# A nanobody against a Bacillaceae GNAT acetyltransferase

The target is an acetyltransferase (GNAT) domain-containing protein from Bacillaceae.

Target sequence: MSSWEKDGFTLSTEKEYLDSNVIHHFLSVESYWAKGISREKVKKSIEKSSICFGMYEGNPAKGEAKQIGFVRAVTDFVRFAWIMDVFVLPEYRGRGLSKWMMETMIGDSELKEVRKMMLCTYDAHGLYEQYGFQTLDDPEIFMERKV

Starting nanobody, numbered sequentially along its chain: EVQLVESGGGLVQAGGSLRLFCAASGFTLEDDIAAWLRQAPGKRREWVADIISDGYTFYADSVKDRFTISRDNAKNTVSLQMNSLKPEDTAIYFCARAEYVDPFGPPNSDKFYDYWGQGTQVTVSS

A model of the two together, with the target as the first chain:
Amino acid sequence: MSSWEKDGFTLSTEKEYLDSNVIHHFLSVESYWAKGISREKVKKSIEKSSICFGMYEGNPAKGEAKQIGFVRAVTDFVRFAWIMDVFVLPEYRGRGLSKWMMETMIGDSELKEVRKMMLCTYDAHGLYEQYGFQTLDDPEIFMERKV
Amino acid sequence: EVQLVESGGGLVQAGGSLRLFCAASGFTLEDDIAAWLRQAPGKRREWVADIISDGYTFYADSVKDRFTISRDNAKNTVSLQMNSLKPEDTAIYFCARAEYVDPFGPPNSDKFYDYWGQGTQVTVSS
Repeated sequence: MSSWEKDGFTLSTEKEYLDSNVIHHFLSVESYWAKGISREKVKKSIEKSSICFGMYEGNPAKGEAKQIGFVRAVTDFVRFAWIMDVFVLPEYRGRGLSKWMMETMIGDSELKEVRKMMLCTYDAHGLYEQYGFQTLDDPEIFMERKV
Repeated sequence: EVQLVESGGGLVQAGGSLRLFCAASGFTLEDDIAAWLRQAPGKRREWVADIISDGYTFYADSVKDRFTISRDNAKNTVSLQMNSLKPEDTAIYFCARAEYVDPFGPPNSDKFYDYWGQGTQVTVSS
């Protein structure tokens, strides 16, 4: 478990601090990529993710803290990391918090060693390019199976 | 075995009302997205309204405040109350279901729905 603090906000990898109601509401109701996802599927995705970062106003280790951001990664910590469900609640945007969360995640002692990090976005390319993400050089080598 | 069956379509005068029903069998709608989409002649199918597992409802701007989507979990049905109907609302209305959104597809795409009804015709005369 790792923790970082900045200006009254906390980032933590402790899954026990995560507020499943905040995460579910944002993903199911506000996001374009997870609209309608059930509470059970959100809980399972958190449990099966190799690492999750919660962002909090306050310090969750000291009791009262409000979760305001989230990101999770599915990874073996060696070759590949799939980054998913990145958000900061709308009322906390414009304060550099998304930047802090992304920089902290990318610099994490275990994640920084992976060979490749990937994510999908429809509308935030400029944000992620700041952290070295780019569109795929060879998209044709990726294959999908629809089930 | 898995089916969505729409009913309640018909001919109505402008300004009138209709209520559409969609009955699901072979699966439970409660934990899913249940949606209404429509296709006017010569047009692409467009999303109209949906309801998600927590009961939140969402509407296209063109129908907001005139249409109401609701779900009856005990009867495994979703309905669409359509008020103040306009000739522009003339279309085949489809009930559709998705377990979850495709994270790799376009927002509000009709491609993430995996079960579809056959459609019911709504015609609004001027």

All structures and binding effects described here are computed predictions, and none has been measured.

## The CDR2 surface

Q: What happens when the first mutant changes the binder's isoleucine 52 to serine?

A: It ranks lower than the start, which remains the parent sequence. Ile52 rests against the target's Val29 and Gly36, and small, polar serine probably covers that patch poorly. The mutant has no reliable modelled pose in which to check this.

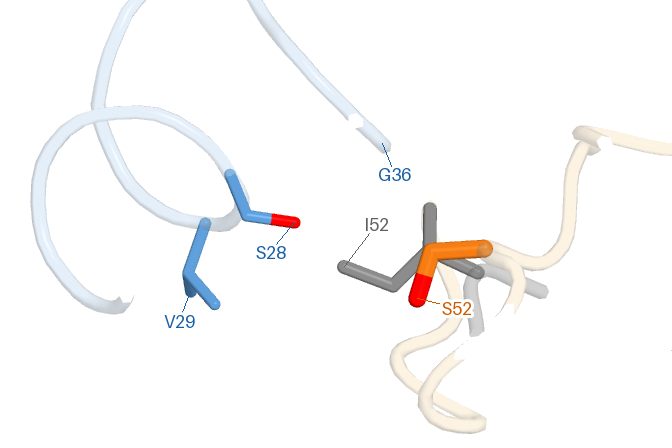
Isoleucine 52 to serine, with the old side chain in gray, the new one in orange, and target Ser28, Val29 and Gly36 in blue. These views use one predicted model apiece and draw its polar contacts as dashes; the text counts only contacts that most of the models share.

Q: And isoleucine 52 to leucine?

A: Predicted binding is again weaker, so Ile52 stays. This pose is also uncertain. Leucine matches isoleucine in size and hydrophobicity but branches farther from the backbone, which suggests that shape matters beside target Val29 and Gly36.

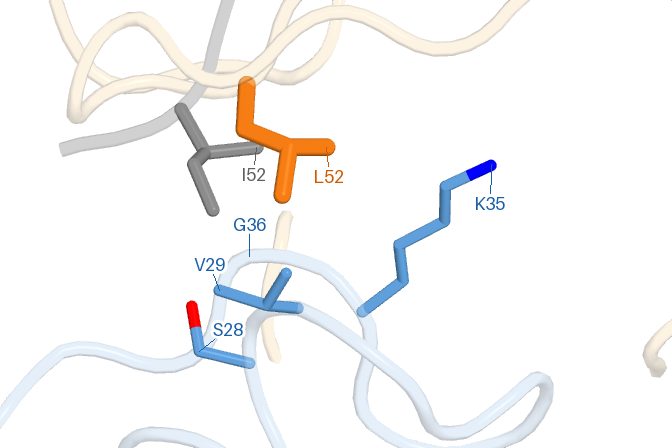
Isoleucine 52 to leucine, beside target Ser28, Val29, Lys35 and Gly36.

## The CDR3 loop

Q: How does the binder respond to changing glycine 105 to leucine?

A: The mutant ranks higher and becomes the parent sequence. Gly105 only grazes target Tyr122, and Leu105 has no consistent partner, but the binder's Pro103 now meets target Trp33. Replacing a flexible glycine may help indirectly by restricting the loop's shape.

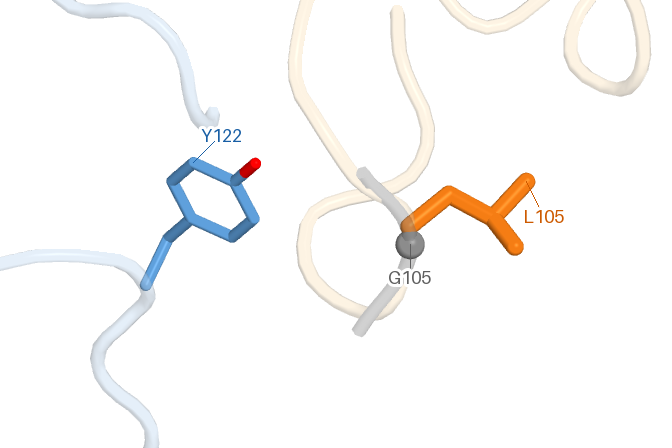
Glycine 105 to leucine, with target Tyr122.

Q: What does one extra carbon do, in valine 101 to isoleucine?

A: It is predicted to impair binding, and Val101 is retained. Valine lies against target Trp33, Ala34 and Lys35, with a hydrogen bond between its backbone and that of Lys35. Isoleucine keeps only the packing against Lys35, while the binder's Tyr100 loses target Gly36 and Ile37. The larger side chain seems to displace this stretch of loop.

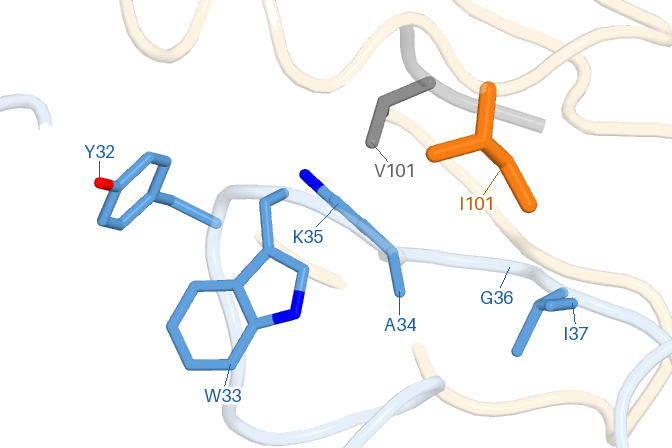
Valine 101 to isoleucine, along target residues Tyr32 through Ile37.

Q: What about proline 107 to leucine, farther along the loop?

A: This mutant ranks far lower and is set aside. Pro107 sits against the target's Tyr32 and Tyr122, and proline often pairs well with aromatic rings. Losing that fit or proline's rigidity could be responsible, though the mutant cannot be placed with confidence.

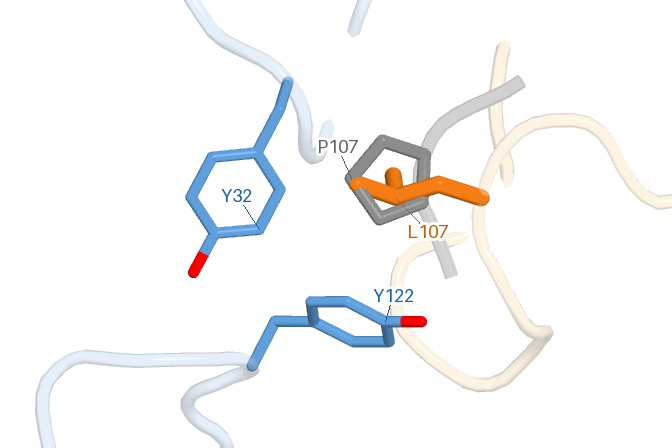
Proline 107 to leucine, with target Tyr32 and Tyr122.

Q: How does changing proline 103 to glutamate turn out?

A: The replacement is predicted to be helpful and joins Leu105 in the parent sequence. Both residues contact target Trp33, so the contacts offer no clear explanation. One possibility is that removing proline's ring frees the backbone and supplies an amide hydrogen for bonding.

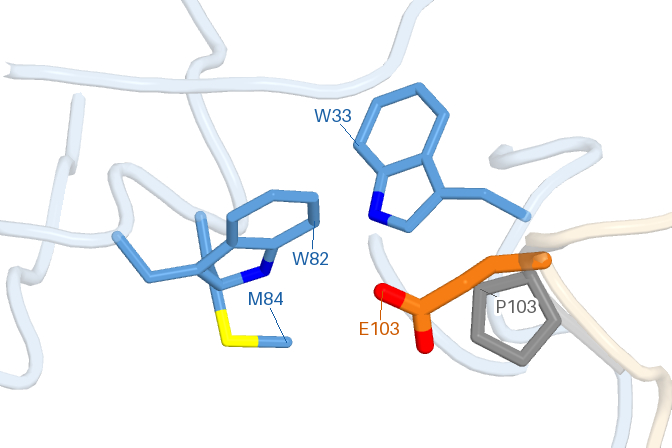
Proline 103 to glutamate, near target Trp33, Trp82 and Met84.

Q: Next door, what follows from phenylalanine 104 to serine?

A: Predicted binding is much weaker, so Phe104 stays. Its ring lies against target Trp82, on a strand, and Cys120, in a loop, whereas serine makes no lasting contact. The binder's Val101 also loses target Ala34. A new hydrogen bond from binder Asp54 to target His24 apparently cannot offset the missing hydrophobic packing.

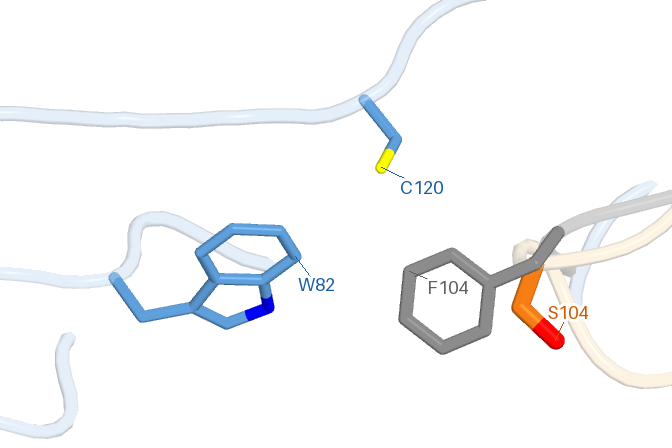
Phenylalanine 104 to serine, with target Trp82 and Cys120.

## Aspartates in CDR2 and CDR1

Q: Does side-chain length matter when CDR2's aspartate 54 changes to glutamate?

A: The mutant ranks about the same, and the parent sequence keeps Asp54. Either acid forms a salt bridge with target Arg39, whose long, flexible side chain can plausibly accommodate both.

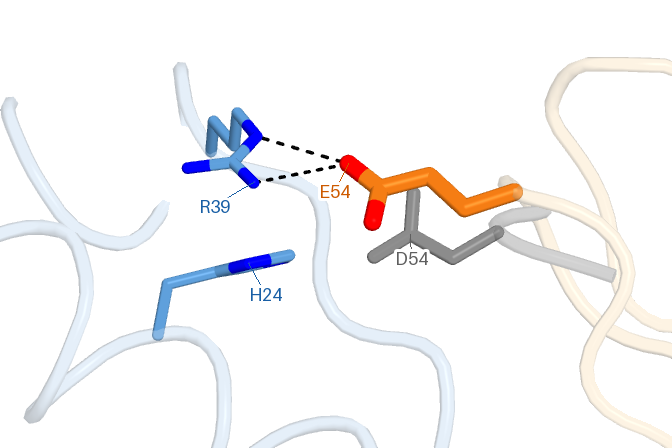
Aspartate 54 to glutamate, with target His24 and Arg39.

Q: In CDR1, what comes of aspartate 32 to tyrosine?

A: The result is a better predicted binder, which becomes the parent sequence. Neither residue holds a stable contact with the target, and the binder's Pro106 loses its contact with target Tyr122. These contacts do not explain the gain.

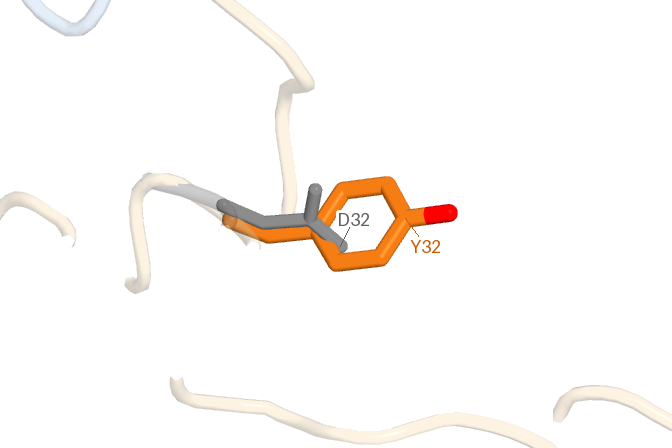
Aspartate 32 to tyrosine in the binder, with no target residue near enough to draw.

## CDR3 and CDR2 around the target's Trp33 and Lys35

Q: What is the effect of changing the binder's glutamate 103 to methionine?

A: The mutant ranks lower and is dropped. In the current parent sequence, Glu103 makes a backbone-to-backbone hydrogen bond with target Trp33 and touches Cys120. Methionine trades these for packing against target Trp33 and Met84. Binder Pro106 regains target Tyr122, but Val101 loses target Ala34. The backbone pairing may be worth more than the added hydrophobic contact.

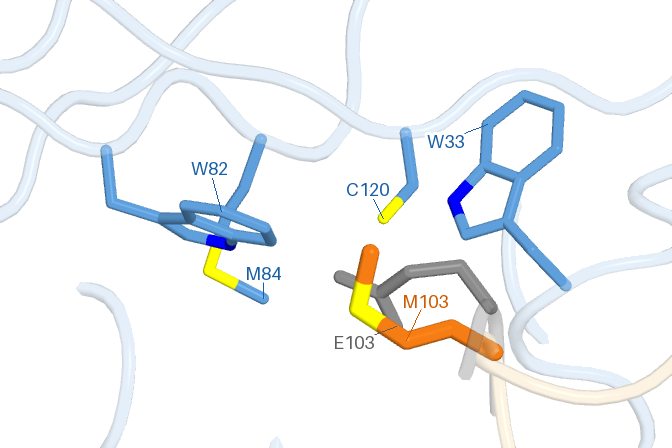
Glutamate 103 to methionine, among target Trp33, Trp82, Met84 and Cys120.

Q: How does tyrosine 100 to glutamate fare, also in CDR3?

A: It is predicted to be harmful, so Tyr100 remains. Tyrosine covers target Gly36, Ile37 and Lys41, while glutamate offers only a salt bridge to Lys41. Although binder Pro106 picks up target Tyr122, binder Ile33 loses target Gly36, and Val101 loses its backbone bond to target Lys35. A broad ring appears to serve this surface better than another charge.

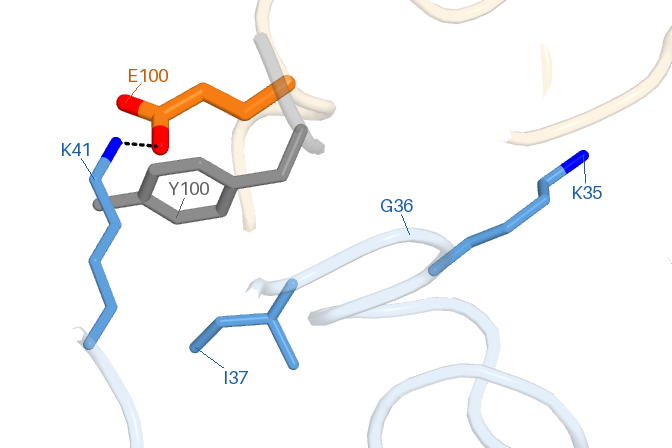
Tyrosine 100 to glutamate, with target Lys35, Gly36, Ile37 and Lys41.

Q: Back in CDR2, what about aspartate 50 to glutamine?

A: This is a far poorer predicted binder and is not carried forward. The salt bridge from Asp50 to target Lys35 becomes a hydrogen bond from a neutral amide. Since the partner is unchanged, the negative charge is probably what counts, though glutamine is also longer.

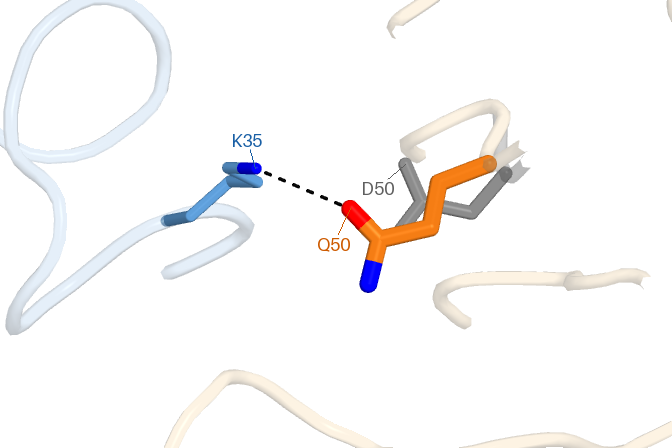
Aspartate 50 to glutamine, with target Lys35.

## CDR3 and the target's aromatic residues

Q: What happens on changing the binder's phenylalanine 104 to leucine?

A: The mutant ranks far lower, leaving the parent sequence unchanged. Leucine still reaches target Trp82 and Cys120, but binder Val101 loses target Ala34, and binder Glu103 comes close to the like-charged target Asp85. Hydrophobicity alone seems insufficient, and the flat ring may help position the surrounding loop.

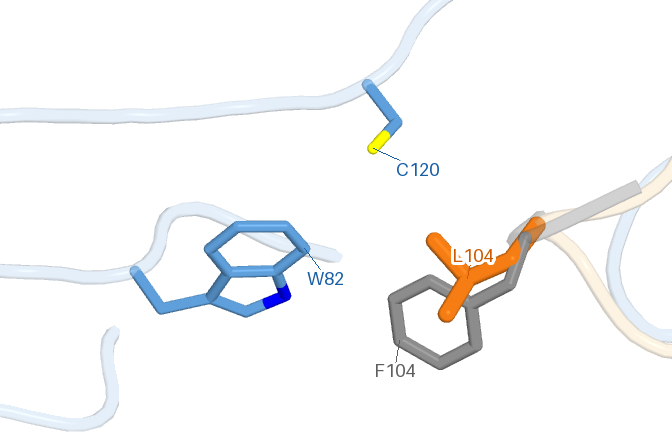
Phenylalanine 104 to leucine, with target Trp82 and Cys120.

Q: And phenylalanine 104 to asparagine?

A: It is predicted to impair binding severely, so Phe104 is kept. The polar amide loses target Trp82 and only brushes Cys120. As with serine and leucine, binder Val101 parts from target Ala34, consistent with the ring supporting contacts beyond its own.

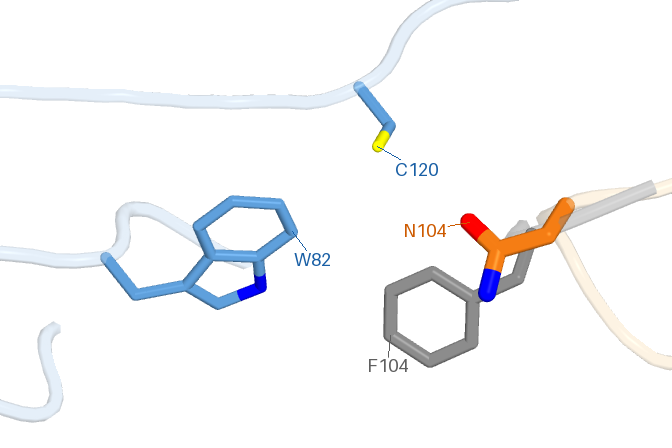
Phenylalanine 104 to asparagine, with target Trp82 and Cys120.

Q: Where does glutamate 103 to phenylalanine rank?

A: It ranks far below the parent sequence, and Glu103 stays. The ring touches target Trp33, Trp82, Met84 and Cys120, yet the backbone bond to Trp33 disappears, as does binder Val101's contact with target Ala34. Like methionine, it may gain side-chain contacts at the expense of the loop's alignment.

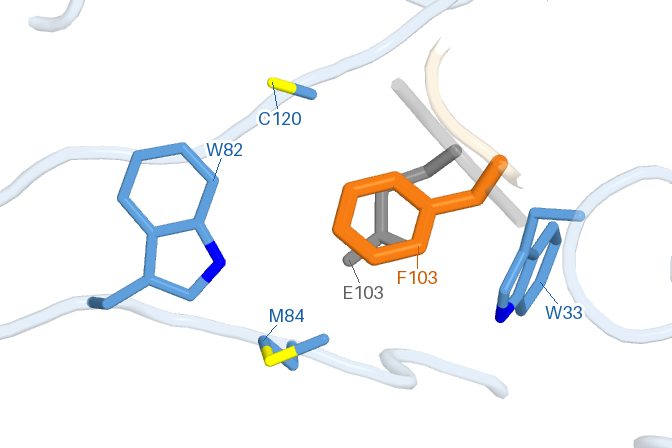
Glutamate 103 to phenylalanine, among target Trp33, Trp82, Met84 and Cys120.

Q: What results from changing the binder's aspartate 102 to isoleucine?

A: Predicted binding is far weaker, and the replacement is discarded. Both residues only skim target Trp33. Binder Pro106 gains target Tyr122, while Val101 loses target Ala34. These shifts hardly explain so large an effect; perhaps aspartate supports a loop shape that branched, nonpolar isoleucine disfavors.

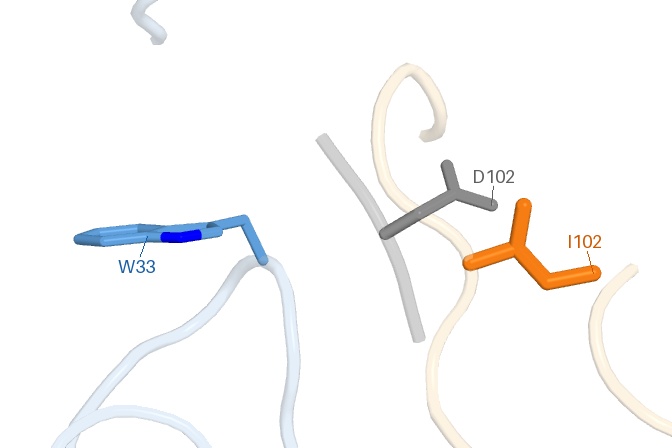
Aspartate 102 to isoleucine, with target Trp33.

Q: How does proline 107 to leucine behave now that the binder carries Glu103 and Tyr32?

A: It ranks lower, so Pro107 remains. This time the mutant can be placed, and leucine meets the target's Tyr32 and Tyr122, as proline does. Proline's advantage therefore probably lies in its ring shape or backbone restraint.

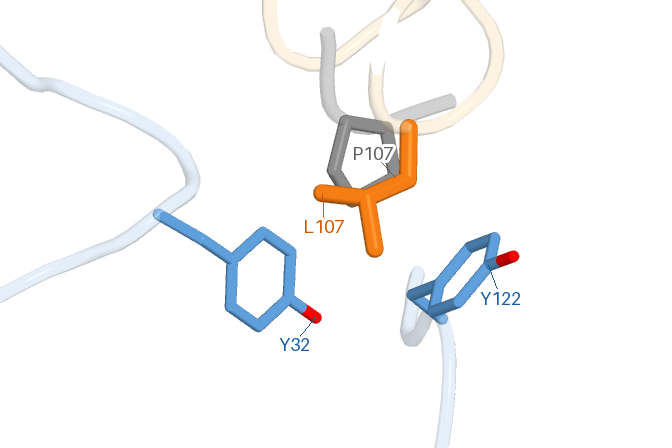
Proline 107 to leucine, beside target Tyr32 and Tyr122.

## The whole interface

The best design overall carries three replacements: glycine 105 to leucine, proline 103 to glutamate and aspartate 32 to tyrosine. It ranks far higher than the start, and its interface is predicted with confidence.

Final sequence: EVQLVESGGGLVQAGGSLRLFCAASGFTLEDYIAAWLRQAPGKRREWVADIISDGYTFYADSVKDRFTISRDNAKNTVSLQMNSLKPEDTAIYFCARAEYVDEFLPPNSDKFYDYWGQGTQVTVSS

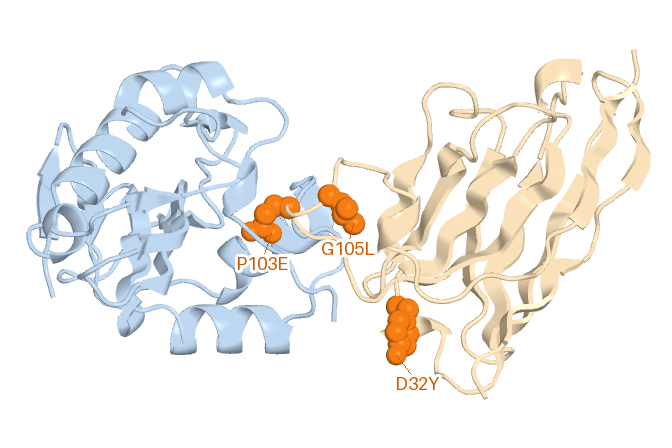
The final complex, with the target in pale blue, the binder in pale orange and the side chains that differ from the start as orange spheres.

The predictions favor a binder that fits closely along the target's loop from Tyr32 to Ile37. In CDR2, that means a negative charge at Asp50 for target Lys35, and isoleucine's shape at position 52, against target Lys35 and Gly36 in the final model. Either acid is tolerated at position 54. The binder's Ile33, Tyr56 and Phe58 add packing, and Glu99 pairs with target Lys41, though no mutant tests these four.

In CDR3, the predictions favor broad Tyr100 over target Gly36, Ile37 and Lys41, compact Val101 along target Trp33 to Lys35, aromatic Phe104 against target Trp82 and Cys120, and rigid Pro107 against target Tyr32 and Tyr122. Glutamate is preferred at position 103, with its backbone bonded to target Trp33. The binder's Asp102, Leu105 and Tyr32 are also favored, despite little or no direct contact.

The replacements to avoid, by these predictions, are those that neutralize Asp50, reshape Ile52, enlarge Val101, remove the rings at positions 100, 104 or 107, or put bulky hydrophobic side chains at 102 or 103. Touching more target residues does not by itself improve predicted binding, particularly when a backbone hydrogen bond is lost in exchange.